Side-chain replacements in a minibinder against the ribonuclease D HRDC domain

The target is the HRDC domain of ribonuclease D from Gluconacetobacter diazotrophicus.

Target sequence: NRRMLGVLRAITAWREREAQRVNVPRQRLLKDESLLEIAATAPADVDALARIRGVSRGFAEGKSGTGILEAVAAARALPDGA

Starting binder sequence: SREKELRALFKEIFNNAEEENKRIADSIEDVILKLLRRYERKAKSGEISKKELKEFFKDMMEEVEDLKKEAKAAKEAEDKALGLEQ

The two are predicted to dock like this:
Amino acid sequence: NRRMLGVLRAITAWREREAQRVNVPRQRLLKDESLLEIAATAPADVDALARIRGVSRGFAEGKSGTGILEAVAAARALPDGA
Amino acid sequence: SREKELRALFKEIFNNAEEENKRIADSIEDVILKLLRRYERKAKSGEISKKELKEFFKDMMEEVEDLKKEAKAAKEAEDKALGLEQ
Repeated sequence: NRRMLGVLRAITAWREREAQRVNVPRQRLLKDESLLEIAATAPADVDALARIRGVSRGFAEGKSGTGILEAVAAARALPDGA
Repeated sequence: SREKELRALFKEIFNNAEEENKRIADSIEDVILKLLRRYERKAKSGEISKKELKEFFKDMMEEVEDLKKEAKAAKEAEDKALGLEQ
């Protein structure tokens, strides 16, 4: 599933850049297991993102959640939803 | 092995990338390998077929090949910009 892999790549790149910006280990920002789940489910909104294991509602509602949802939305531009 | 093929491709990316992109590539490699191992376990348990695993692995290789092309293009663009400034 190329869409899922594209989302995974985008979120992983975001996590690394954000971890460097705020100077924290990438796993502390978002664990690999949560990242994999986000890619697999492709959440479309804050509520869906917050249901993922390891993602708090505060994280989902903040800048991090916004960045992730934007990356997912870009990847969901596949034709299957038309 | 599938892991060896993925690691070799990531090594090519790693050797040709800027430092920031090396850290990104390393992180993507870790996650991709975890996903492959998860799917390999599913195939062993019968949760997915061996055909489904092969199709998924093909998709992974294609995505990592795209990443390699993007990293190469980014480095070429940077080299050109530095040359233009000199």

All structures and binding outcomes described here are computed predictions, not measurements.

1. D26Y, compared with the starting design, is predicted to enhance affinity slightly. On binder helix 2, D26 forms a salt bridge with target R26, whereas the tyrosine finds no lasting partner, so the contacts do not explain the gain. The variant becomes the running best.

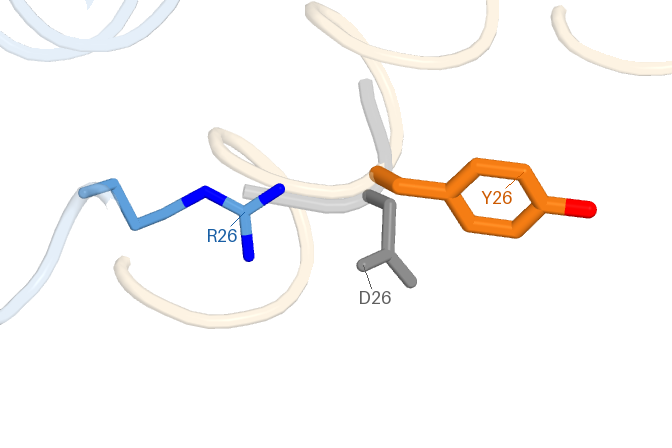
D26Y and target R26, with the old side chain in gray, the new one in orange and the target's in blue. Dashes in these pictures mark polar contacts in a single prediction; only those that persist from model to model count as bonds in the text.

2. With F14R, E18T, L67F and E85N, the binder is expected to grip the target better. Only position 67, on helix 3, meets the target, lying against its R9 before and after. An aromatic ring may suit arginine's flat, charged group, but this step does not isolate it. Binder E20 and D30 also gain salt bridges to target R17 and R26, respectively. All four replacements are carried forward.

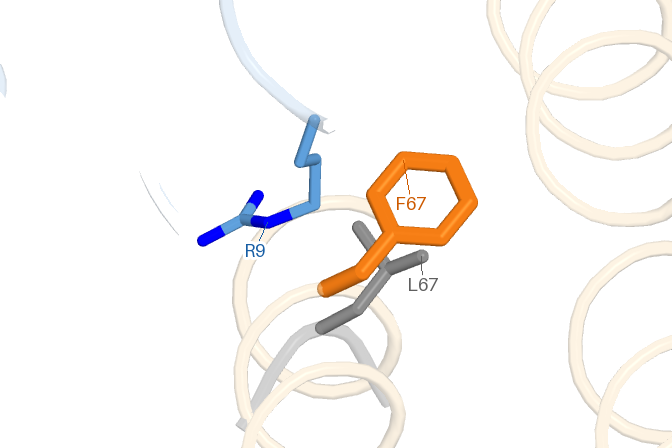
L67F beside target R9.

3. The A8E, S27D, I28L and S45K variant is predicted to bind about as well as the running best, which stays unchanged. On helix 2, D27 exchanges serine's hydrogen bond to target R15 for salt bridges to R15 and R26, but sits near the target's acidic E16 and D32, so attraction and repulsion may cancel. Binder position 28 still meets target R9 and T12, while positions 8 and 45 remain outside the interface.

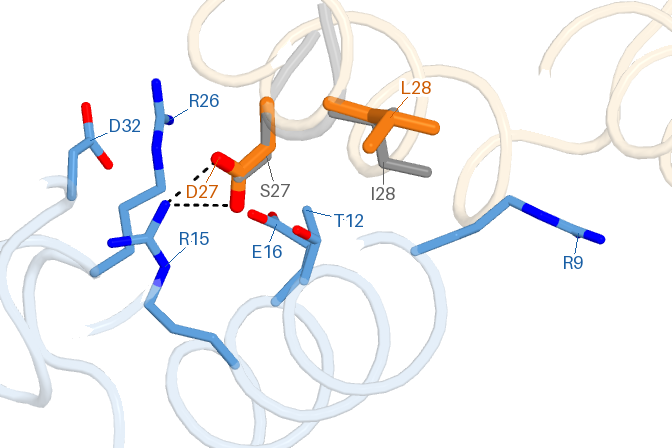
S27D and I28L with target R9, T12, R15, E16, R26 and D32.

4. In the predictions, the R14Y, S27G, I32A and M60L variant performs worse than the running best and is set aside. Glycine removes the hydrogen bond to target R15, and alanine gives up isoleucine's light contact with target L5 and L8. Binder position 60 still rests on target L5, and position 14 has no stable partner. Lost hydrophobic bulk at position 32 may contribute, though the effects cannot be separated.

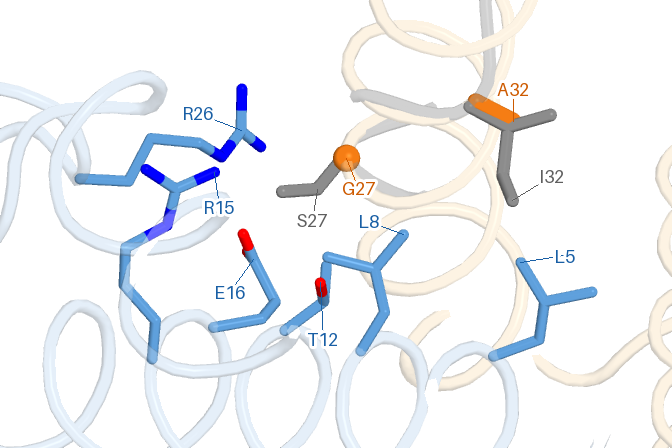
S27G and I32A with target L5, L8, T12, R15, E16 and R26.

5. I28L alone is predicted to enhance affinity slightly over the running best, and is kept. Both side chains lie against target R9 and T12. Leucine, branching farther from the backbone, may fit this stretch of helix 2 more comfortably, but the contacts show no clear cause.

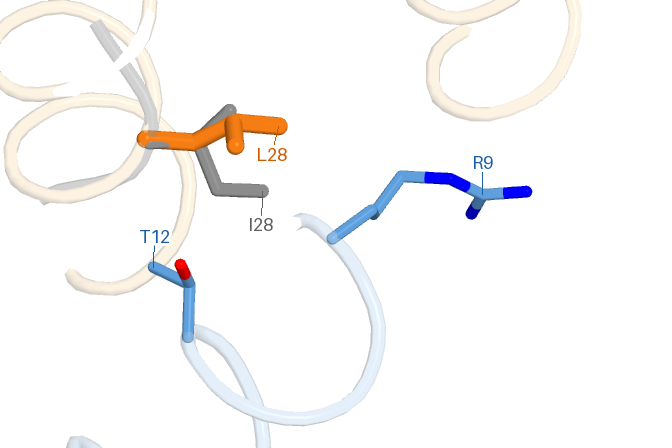
I28L beside target R9 and T12.

6. With L28I, E62D, E63F and F67L, the modelled binder grips the target far worse, and none is retained. On helix 3, F63 lies against target L5 and R9 but cannot form glutamate's salt bridges to target R2 and R9, a plausible cost. Binder D62 still pairs with target R2. The step also reverses two accepted replacements, so the loss cannot be assigned to E63F alone.

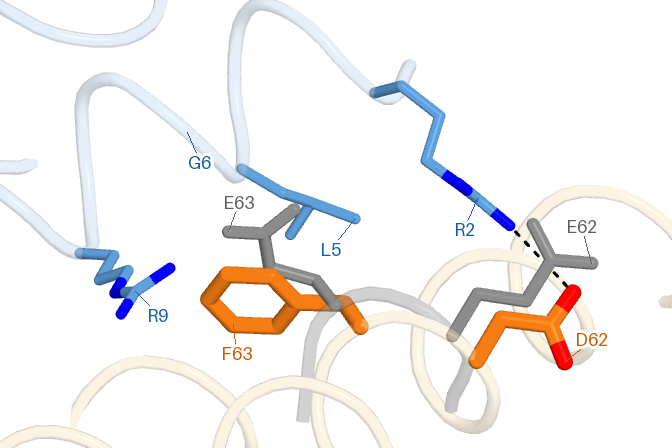
E63F and E62D with target R2, L5, G6 and R9.

7. The L35Y variant is predicted to bind less avidly than the running best and is dropped. Binder L35, on helix 2, rests against target M4 and L36. Tyrosine keeps these, reaches target L8 and hydrogen-bonds to the target backbone at L36 and A40. The added contacts do not account for the decline; perhaps a large ring with a polar tip fits this nonpolar patch poorly.

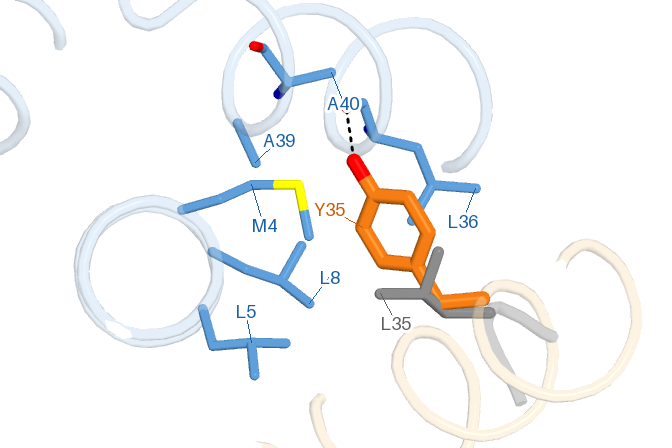
L35Y with target M4, L8, L36 and A40.

8. The L28E variant is computed to perform slightly worse than the running best, so leucine stays. Glutamate remains against target R9 and T12 and adds a salt bridge to R9. The cost of removing water from its charge may outweigh that pairing.

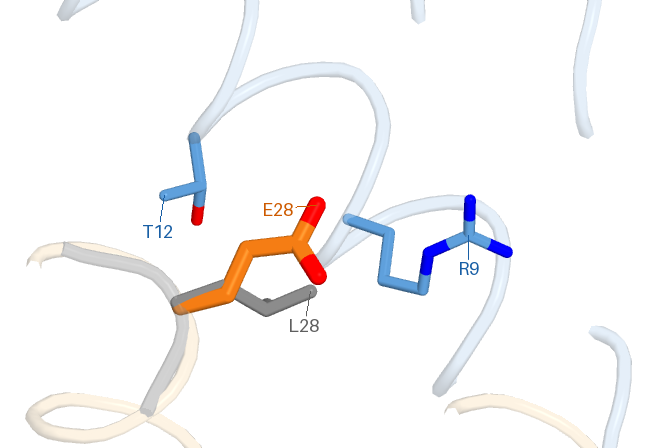
L28E beside target R9 and T12.

9. I24T is predicted to preserve affinity, leaving the running best unchanged. On helix 2, isoleucine covers target A13 and E16, while threonine reaches only A13. This position appears to tolerate a smaller, more polar side chain.

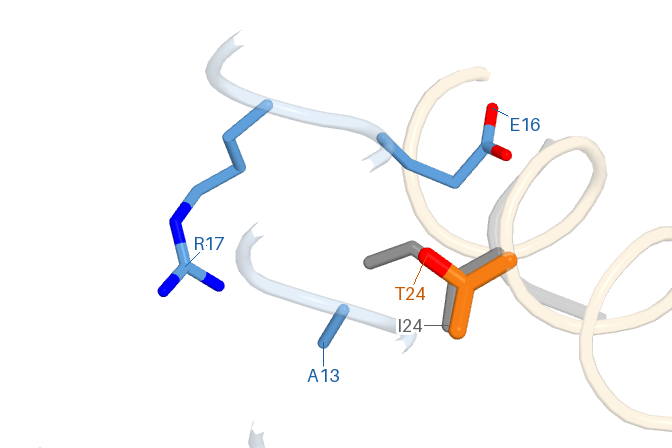
I24T with target A13, E16 and R17.

10. With V31M, the binder is expected to grip the target about the same, and valine is retained. Methionine extends from helix 2 beyond target L8 and D32 to target L35 and L36. Meanwhile, the binder's own L35 loses contact with target M4 and L36, suggesting that packing is merely redistributed.

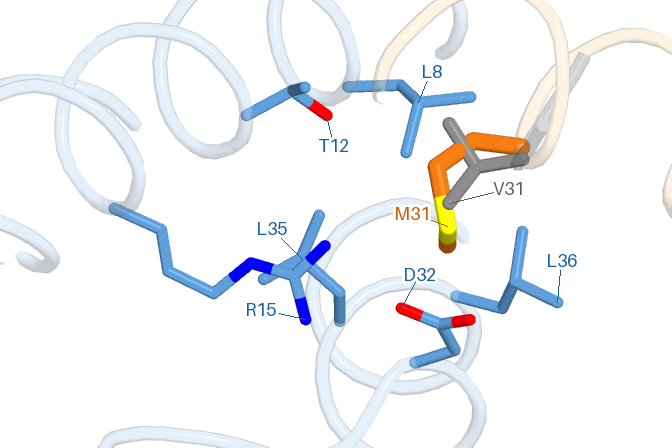
V31M with target L8, D32, L35 and L36.

11. The N21Y, S27G, I32A and R38I variant is predicted, with some doubt, to bind less avidly than the running best, and is not adopted. All four lie on helix 2. The hydrogen bond from S27 to target R15 disappears, as do the glancing contacts of I32 with target L5 and L8 and of R38 with target E33 and L36. Binder Y21 only grazes target R17, which may be too little to compensate.

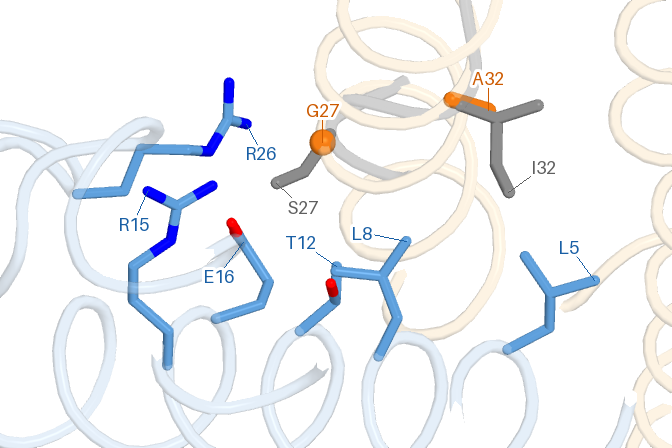
S27G and I32A with target L5, L8, T12, R15, E16 and R26.

12. As modelled, the binder carrying R2L, K50E, E63F and F67L performs worse than the running best and is discarded. Its positions 2 and 50 lie outside the interface. F63 contacts target L5, G6 and R9 but forfeits the salt bridges to target R2 and R9, while L67 meets R9 without an aromatic ring. Either change could weaken the predicted hold on this basic patch.

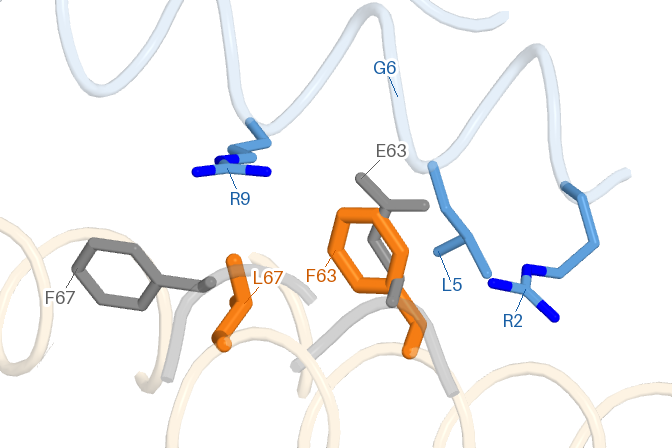
E63F and F67L with target R2, L5, G6 and R9.

13. E63D is predicted to preserve affinity relative to the running best, which keeps E63. The shorter aspartate retains contact with target L5 and the salt bridge to R9, but loses the one to target R2. An acid paired with R9 therefore seems sufficient here.

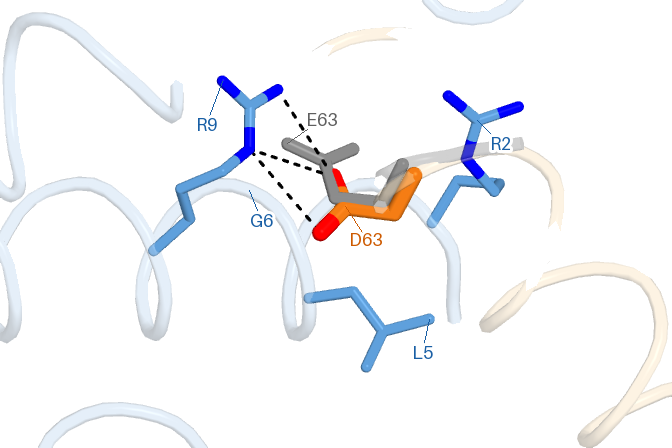
E63D with target R2, L5, G6 and R9.

14. With R38I, the computed grip on the target is about the same, and the running best stands. Arginine only skims target E33 and L36, and isoleucine just brushes L36, suggesting that this helix 2 position contributes little.

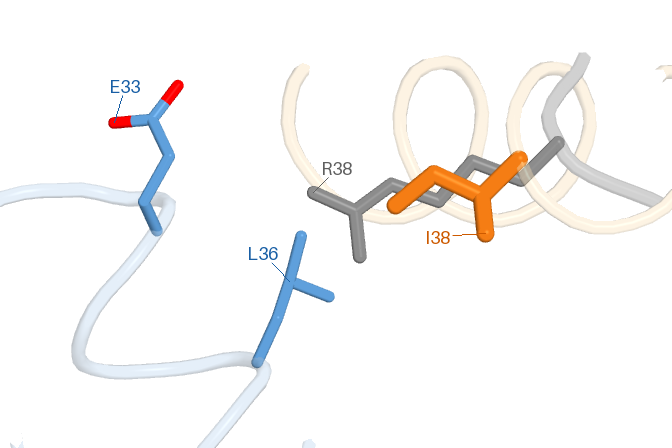
R38I beside target E33 and L36.

15. The R7K, E63F, D66E and L84E variant is predicted to bind far less avidly than the running best and is rejected. Binder positions 7 and 84 have no stable partners, and E66 preserves the salt bridge to target R2. F63 again loses the pairings with target R2 and R9, while binder F56 and M60 lose contact with target L5. Since F67 is present this time, E63F is the likeliest cause, although it is not tested alone.

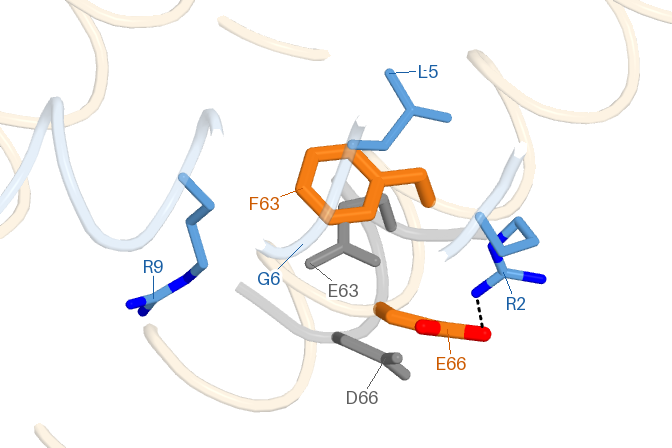
E63F and D66E with target R2, L5, G6 and R9.

16. The I24Y variant is modelled to perform on par with the running best and is not taken forward. Tyrosine keeps the contacts with target A13 and E16 and adds R17, but binder E20 loses its salt bridge to that arginine. The changes may offset each other.

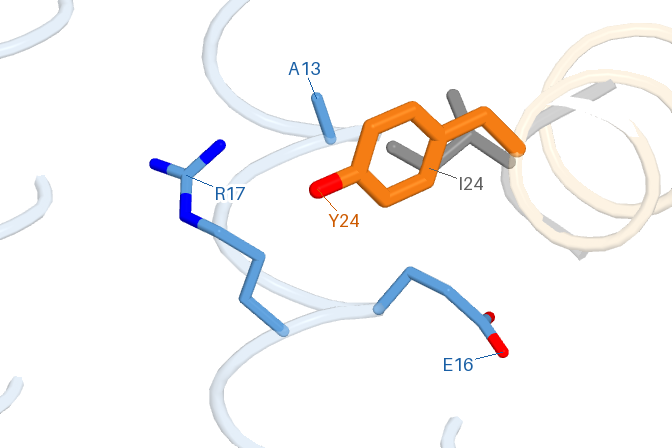
I24Y with target A13, E16 and R17.

17. S27G, R38I, E62A and E70D together are predicted to preserve affinity, and the running best remains. Glycine loses the hydrogen bond to target R15, and A62 touches target R2 without a salt bridge. D70 still pairs with target R9, and I38 grazes target L36. The lost interactions appear dispensable, which points tentatively to I32A rather than S27G in steps 4 and 11.

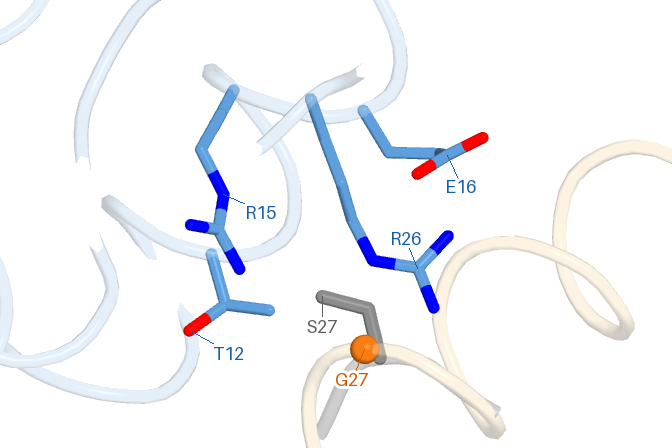
S27G with target T12, R15, E16 and R26.

The best design overall comes from step 5 and carries F14R, E18T, D26Y, I28L, L67F and E85N. It is predicted to bind far better than the starting design, with a confidently modelled interface.

Final binder sequence: SREKELRALFKEIRNNATEENKRIAYSLEDVILKLLRRYERKAKSGEISKKELKEFFKDMMEEVEDFKKEAKAAKEAEDKALGLNQ

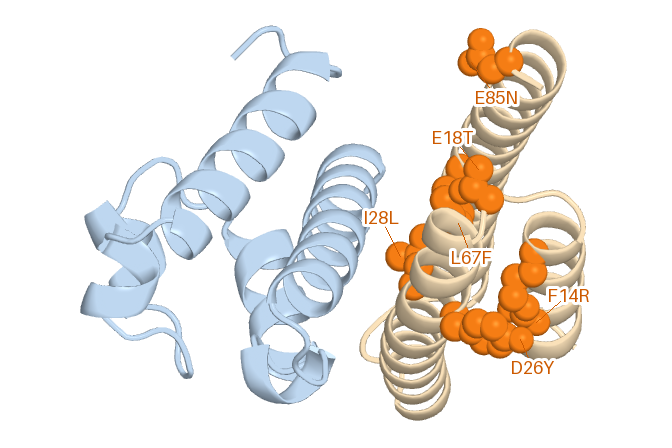
The final complex, with the target in pale blue, the binder in pale orange and side chains that differ from the start as orange spheres.

The predictions favor a binder whose helix 3 presents acids to target R2 and R9. Position 63 appears central and accepts glutamate or aspartate, supported by acids at 66 and 70, while the charge at 62 seems optional. Binder F56 and M60 cover target L5, and F67, favored as part of a group, lies against target R9.

On helix 2, the predictions favor leucine at 28 against target R9 and T12, leucine at 35 against target M4 and L36, and possibly isoleucine at 32. Tyrosine is slightly preferred to aspartate at 26, and positions 24, 27, 31 and 38 tolerate some variation. The predictions disfavor tyrosine at 35, combinations containing phenylalanine at 63 or alanine at 32, and, mildly, glutamate at 28, even where such replacements add contacts.